# Nanobody design against a putative Fis-like DNA-binding protein

The nanobody covers several helical stretches and an adjoining loop on its target, a putative Fis-like DNA-binding protein from Sutterellaceae. This surface mixes nonpolar side chains and glycines with charged and polar residues.

Target sequence: MTEAEKKQGDNEQDELARLVVSRVEDYVRDLDGVDGLPIHGMIVSAVERPLFRWAMNKAGQNQKLAAKILGINRNTLHKKLREQGFWNAP

Starting nanobody: QVQLQESGGGLVQPGGSLRLSCAASGSTIPPYFMGWYRQVPGKERELVATIDLQKRTVFADSARGRFTISRGNAKNTVYLQMNNLKPEDTAVYYCWSWLGGGSSPSTWGQGTQVTVSS

Here is the predicted structure of the unmutated complex.
Amino acid sequence: MTEAEKKQGDNEQDELARLVVSRVEDYVRDLDGVDGLPIHGMIVSAVERPLFRWAMNKAGQNQKLAAKILGINRNTLHKKLREQGFWNAP
Amino acid sequence: QVQLQESGGGLVQPGGSLRLSCAASGSTIPPYFMGWYRQVPGKERELVATIDLQKRTVFADSARGRFTISRGNAKNTVYLQMNNLKPEDTAVYYCWSWLGGGSSPSTWGQGTQVTVSS
């Protein structure tokens, strides 16, 4: 098997990749014939929301610690938490 | 399940204005995305504008500069201000919402007719 064929086979066996594609296909199918759906925002938020919830739970709701756990800057996490609706009520 | 209630459609002369409103209910959190799509008979529904929870917006090229989109303070209501309307804007306008999360279905309103005719 060539390196390209081996890498292609690995991508096809990647369960996370397949799950992401499957969800995108569900969104498109459920909205059949609609043009201009915000697919990128939909899938990114669908992944990020549970990830941030997990990190915040692990950190006891401490944003600084959660950002450290996630390997991102605290300001970045704060912005993303607000974008995902964790702070809609002040 | 989220329910959408639209209002504000109607008949208007070219160059006129309309304001569409859509209220989401049936959820304890506001939808991540809300927006407006339109459909001319025989064609697919097409984007007019979307707005997210941070009030970031996307517009179709045909709407840019003439239409604005906004959310109410509680973020469960979306408005489309349509100015300088043209006959080509004649369509059924559908409110759309997507609550968020991996399994959340989107929701469509029943549609409101906008007719631009001299």

Numbering is sequential along each chain, rather than following an antibody scheme. All structures and outcomes here are computed, not measured. Each trial edits the incumbent, the best design so far, and is compared with it.

## 1. Tyr32Val

Binder Tyr32, in CDR1, rests against target Ser45 and Gln84. The binder with Tyr32Val should bind about as avidly as the incumbent, and the edit is not kept. Valine only grazes target Ser45, Arg49 and Gln84, suggesting that the ring contributes little at this stage.

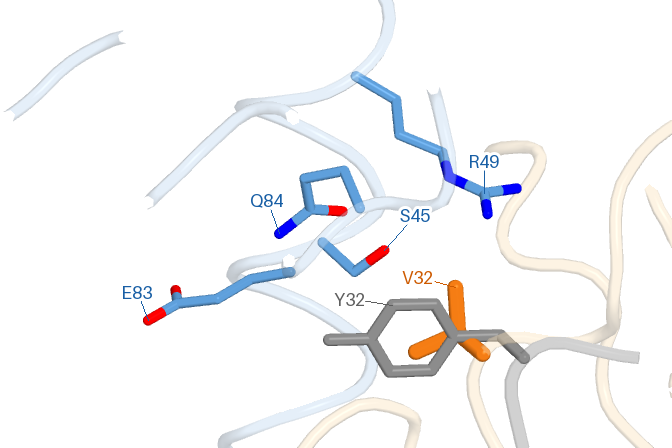
Close-up of Tyr32Val with target Ser45, Arg49, Glu83 and Gln84, showing the old side chain in gray, the new in orange and the target in blue. Dashes in these pictures mark polar contacts in a single prediction; a bond that most other predictions lack is treated as absent in the text.

## 2. Gly100Pro

Binder Gly100, in CDR3, just brushes target Arg49. With Gly100Pro, the binder is predicted to grip better and becomes the incumbent. Proline packs against target Ser45 and Ala46, and its backbone hydrogen-bonds to Arg49. Binder Tyr32, Leu53 and Trp98 also gain contacts. The ring probably adds nonpolar surface while stiffening the loop.

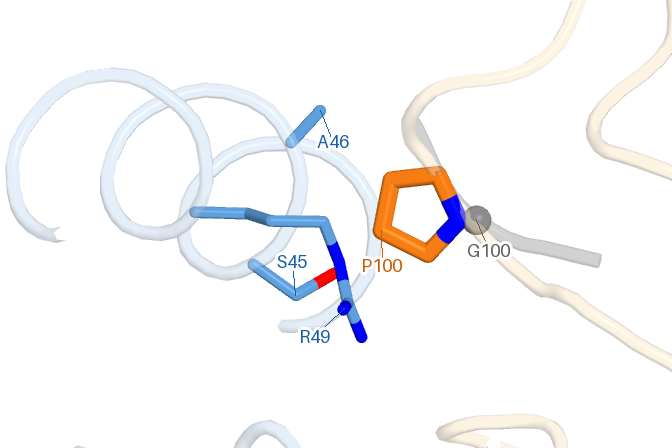
Gly100Pro with target Ser45, Ala46 and Arg49.

## 3. Ile29Arg/Ser106Trp

Binder Ile29, in CDR1, touches target Gly85, while Ser106, in CDR3, touches target Leu31. In the model, Ile29Arg/Ser106Trp seems to help, and both edits are carried forward. Arginine lies against target Arg49 and Gly85 and hydrogen-bonds to the Gln84 backbone, despite the like charge of Arg49. Tryptophan spreads across target Tyr27, Asp30 and Leu31. Either set of contacts could explain the gain.

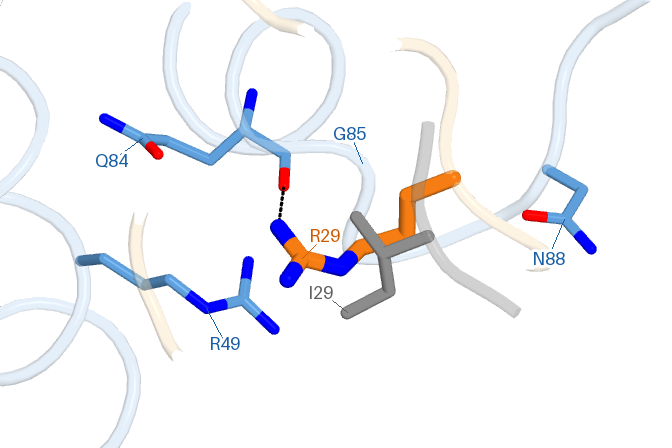
Ile29Arg with target Arg49, Gln84, Gly85 and Asn88.

## 4. Gln54Ser

Binder Gln54, in CDR2, touches and hydrogen-bonds to target Glu83. Gln54Ser strengthens the predicted interaction and joins the incumbent. Serine makes the same contacts, so these do not explain the gain. A shorter side chain may give up less freedom in forming the bond.

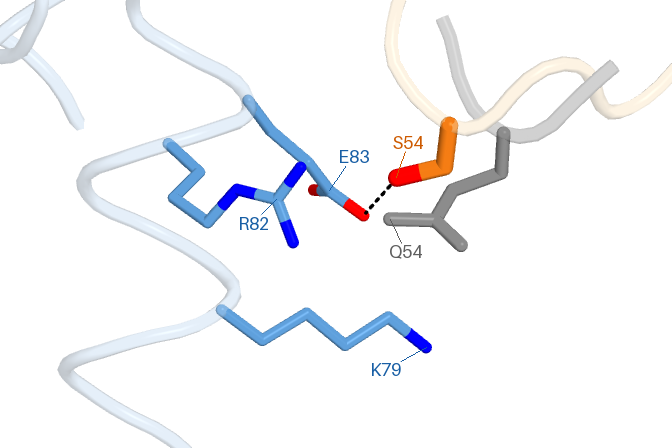
Gln54Ser with target Lys79, Arg82 and Glu83.

## 5. Phe33Glu

Binder Phe33, in CDR1, sits on target Pro38, Gly41 and Met42. The binder with Phe33Glu should bind far less avidly, so phenylalanine stays. The binder adopts a different pose, with glutamate forming a salt bridge to target Arg49. A carboxylate likely suits the original nonpolar patch poorly.

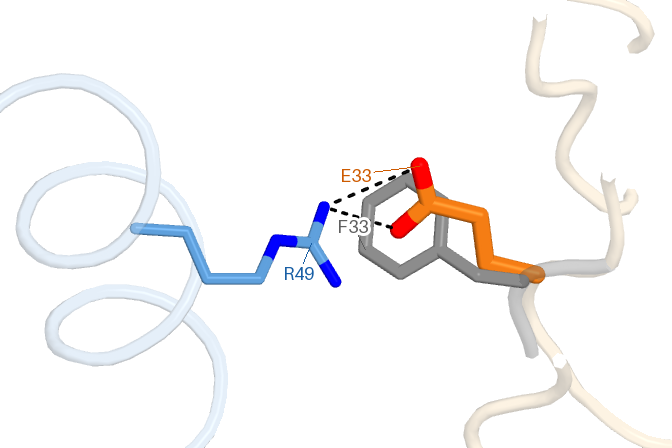
Phe33Glu with target Arg49, the old binder laid onto the new pose.

## 6. Trp96Phe

Binder Trp96, in CDR3, packs against target Leu37, Pro38 and Met42. With Trp96Phe, the modelled grip is much worse, and the edit is dropped. Phenylalanine makes no lasting contact, probably because its smaller ring cannot reach. Binder Tyr32 gains hydrogen bonds to target Arg49 and Gln84 but leaves Glu83, and binder Pro100 loses target Ser45.

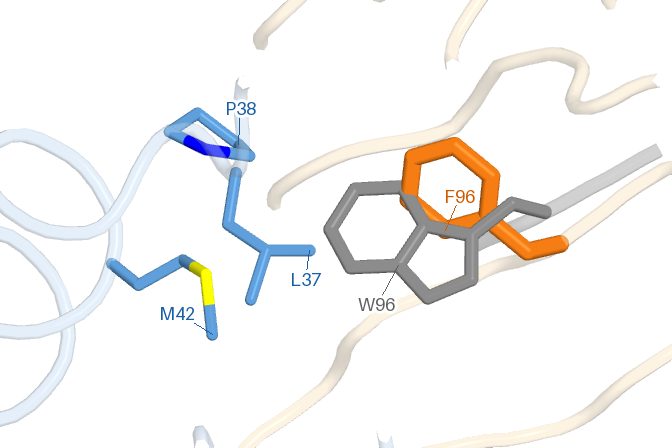
Trp96Phe with target Leu37, Pro38 and Met42.

## 7. Phe33Tyr

Binder Phe33 covers target Pro38, Gly41 and Met42. Phe33Tyr seems to do little to predicted binding, and the incumbent stands. Tyrosine covers the same residues, though binder Ser54 no longer packs against target Glu83. The site apparently accepts a hydroxyl without rewarding it.

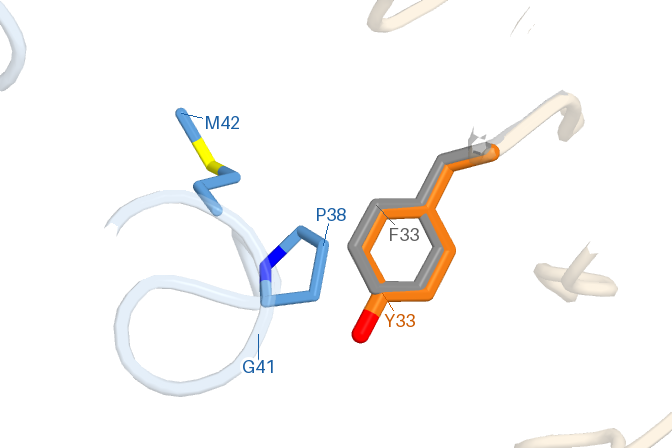
Phe33Tyr with target Pro38, Gly41 and Met42.

## 8. Thr28Lys

Binder Thr28, in CDR1, has no consistent contact with the target. Thr28Lys leaves the computed interaction about the same and is not adopted. Lysine finds no stable partner either, so this position probably lies outside the interface.

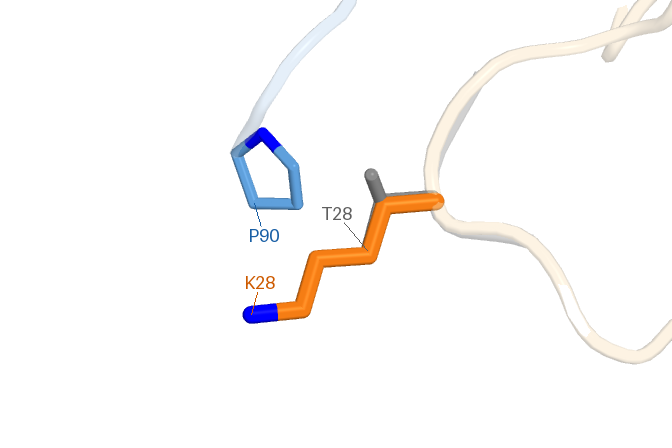
Thr28Lys with target Pro90.

## 9. Arg56Asn

Binder Arg56, in CDR2, forms a salt bridge with target Glu83 while lying near the positive target Lys79. The binder with Arg56Asn should bind about as avidly as the incumbent, which is retained. Asparagine makes no persistent contact. Losing an attraction and a repulsion together may roughly cancel out.

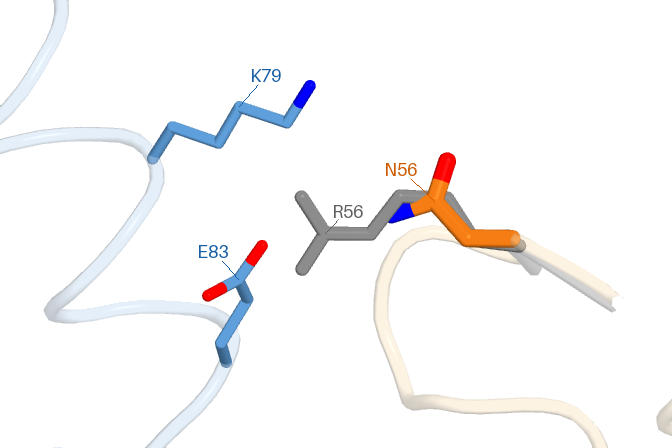
Arg56Asn with target Lys79 and Glu83.

## 10. Leu53Ala

Binder Leu53, in CDR2, leans on target Glu83. With Leu53Ala, the binder is expected to grip better and becomes the incumbent. Alanine still touches Glu83, and binder Tyr32 now hydrogen-bonds to that target residue. Removing bulk may let neighboring groups settle around the carboxylate.

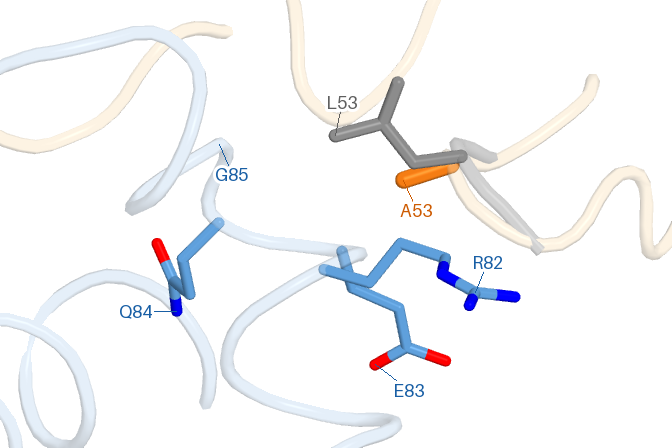
Leu53Ala with target Arg82, Glu83, Gln84 and Gly85.

## 11. Arg29Ile/Ala53Leu

These edits restore starting residues where binder Arg29 touches target Arg49 and binder Ala53 touches target Glu83. Arg29Ile/Ala53Leu seems to hurt predicted binding, and neither edit is kept. Isoleucine only skims target Arg49, Gln84 and Gly85, while leucine meets Glu83 and Gln84. Binder Tyr32 loses its hydrogen bond to target Glu83, and binder Ser54 its packing there. Given trial 10, leucine alone could account for the decline.

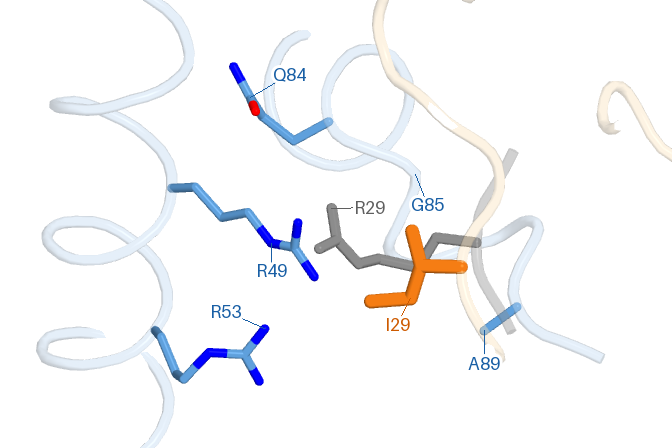
Arg29Ile with target Arg49, Arg53, Gln84, Gly85 and Ala89.

## 12. Trp106Tyr

Binder Trp106 lies over target Asp30 and Leu31. Trp106Tyr leaves the predicted interaction essentially unchanged, so tryptophan remains. Tyrosine touches only Leu31, but binder Pro105 now reaches target Tyr27, perhaps compensating for the smaller ring.

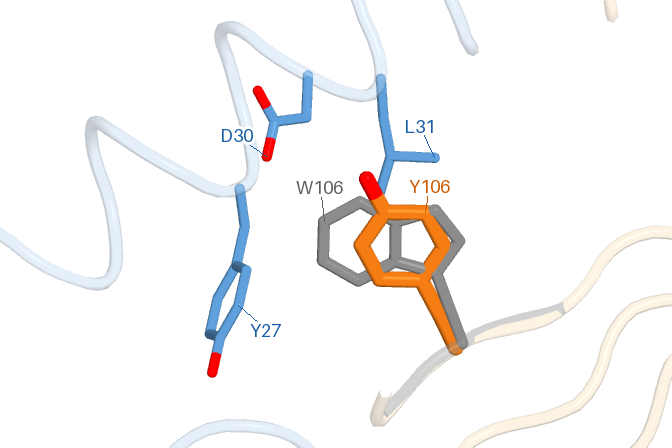
Trp106Tyr with target Tyr27, Asp30 and Leu31.

## 13. Trp98Asn

Binder Trp98, in CDR3, rests on target Tyr27 and Met42 and hydrogen-bonds to Ser45. The binder with Trp98Asn should bind far less avidly, and the incumbent holds. The prediction yields no reliable binding arrangement, so new contacts cannot be assigned. A small amide presumably cannot replace the broad nonpolar face of the indole.

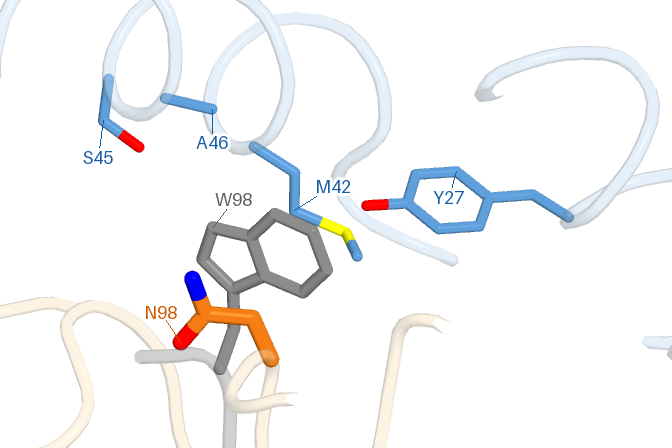
Trp98Asn with target Tyr27, Met42, Ser45 and Ala46.

## 14. Arg29Ser/Trp106Asn

Binder Arg29 lies against target Arg49, and binder Trp106 against target Asp30 and Leu31. With Arg29Ser/Trp106Asn, the computed grip is worse, and the pair is discarded. Serine hydrogen-bonds to Arg49, removing the like-charge pairing, while asparagine touches only Leu31. Reduced packing is a plausible cause, but the loss cannot be pinned on either edit.

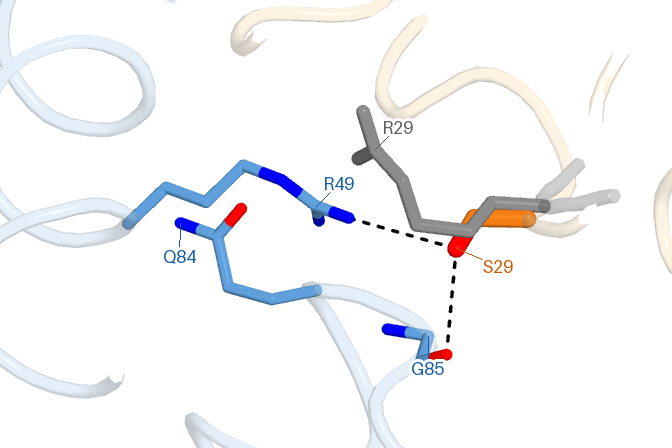
Arg29Ser with target Arg49, Gln84 and Gly85.

## 15. Phe33Trp

Binder Phe33 contacts target Pro38, Gly41 and Met42. In the model, Phe33Trp seems to hurt greatly, and it is set aside. Tryptophan keeps Pro38 and Gly41 but loses Met42. Since tyrosine is tolerated, the site probably fits a six-membered ring better than the wider indole.

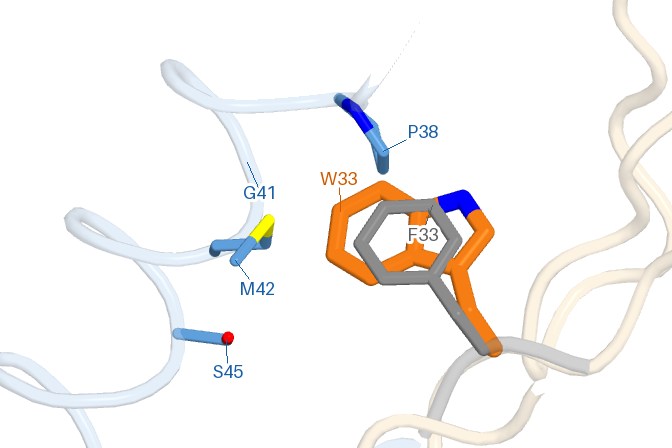
Phe33Trp with target Pro38, Gly41, Met42 and Ser45.

## 16. Pro100Gly

Binder Pro100 sits against target Ser45 and Ala46. Pro100Gly weakens the predicted interaction, so proline stays. Glycine holds no steady contact, although binder framework Arg45 gains a backbone hydrogen bond to target Gly33. This mirrors trial 2 and supports a role for proline's packing or rigidity.

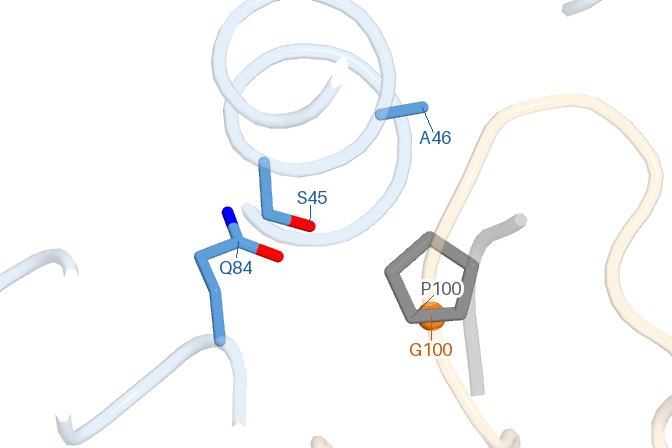
Pro100Gly with target Ser45, Ala46 and Gln84.

## 17. Phe33Tyr

This edit recurs with Ala53 now in the binder, and Phe33 still on target Pro38, Gly41 and Met42. The binder with Phe33Tyr should bind about as avidly as the incumbent, which keeps its place. Tyrosine again preserves those contacts, suggesting that the shared ring is what matters.

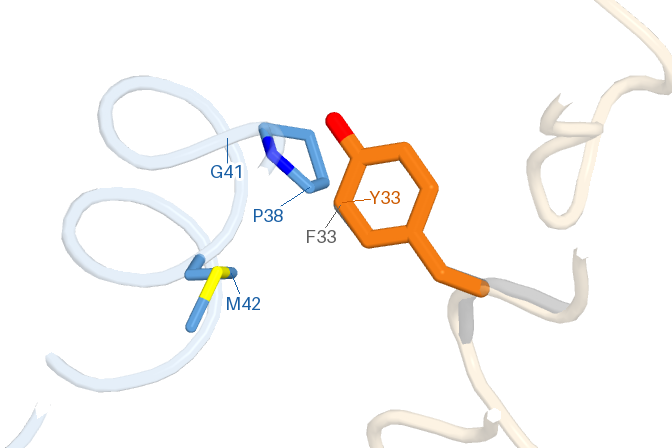
Phe33Tyr with target Pro38, Gly41 and Met42.

## 18. Tyr32Phe

Binder Tyr32 packs against target Ser45, Glu83 and Gln84 and hydrogen-bonds to Glu83. With Tyr32Phe, the predicted grip is about the same, and tyrosine is retained. Phenylalanine keeps the packing without the hydrogen bond. That bond therefore seems to be worth little and is unlikely to explain the gain in trial 10.

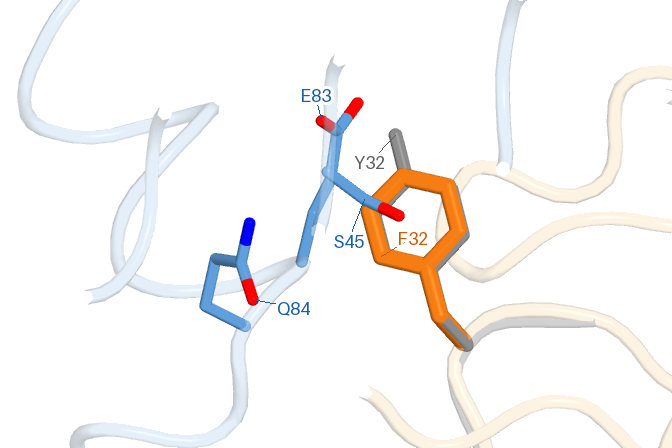
Tyr32Phe with target Ser45, Glu83 and Gln84.

## The resulting design

The best design comes from trial 10 and carries Ile29Arg/Leu53Ala/Gln54Ser/Gly100Pro/Ser106Trp. It is predicted to bind far better than the starting nanobody, with a confidently modelled interface.

Final nanobody: QVQLQESGGGLVQPGGSLRLSCAASGSTRPPYFMGWYRQVPGKERELVATIDASKRTVFADSARGRFTISRGNAKNTVYLQMNNLKPEDTAVYYCWSWLPGGSSPWTWGQGTQVTVSS

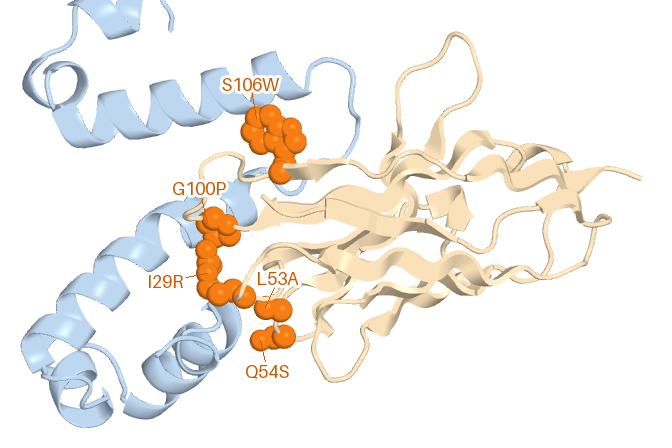
The whole final complex, with the target in pale blue, the binder in pale orange and side chains that differ from the start as orange spheres.

## What this target wants

Above all, the predictions favor well-fitted aromatic rings around target Pro38 and Met42: phenylalanine or tyrosine at binder position 33, and tryptophan at 96 and 98. They also favor proline at binder 100, against target Ser45 and Ala46, and small residues beside target Glu83, namely alanine at binder 53 and serine at 54.

Tryptophan and tyrosine serve about equally at binder 106, over target Leu31. Binder Arg29 is favored only in combination with other edits, so its own value is unresolved. Binder positions 28, 32 and 56 tolerate the substitutions tried.

The binder's framework also contributes, though it is untested. Its Tyr37, Glu44, Arg45 and Leu47 meet the target loop from Gly33 to Leu37, partly through backbone hydrogen bonds, and its Trp108 covers target Leu31 and Val34.

The predictions argue against glutamate or tryptophan at binder 33, smaller replacements for Trp96 or Trp98, glycine at 100, and longer side chains at 53 and 54. Here they reward close nonpolar fit more consistently than an extra salt bridge or hydrogen bond.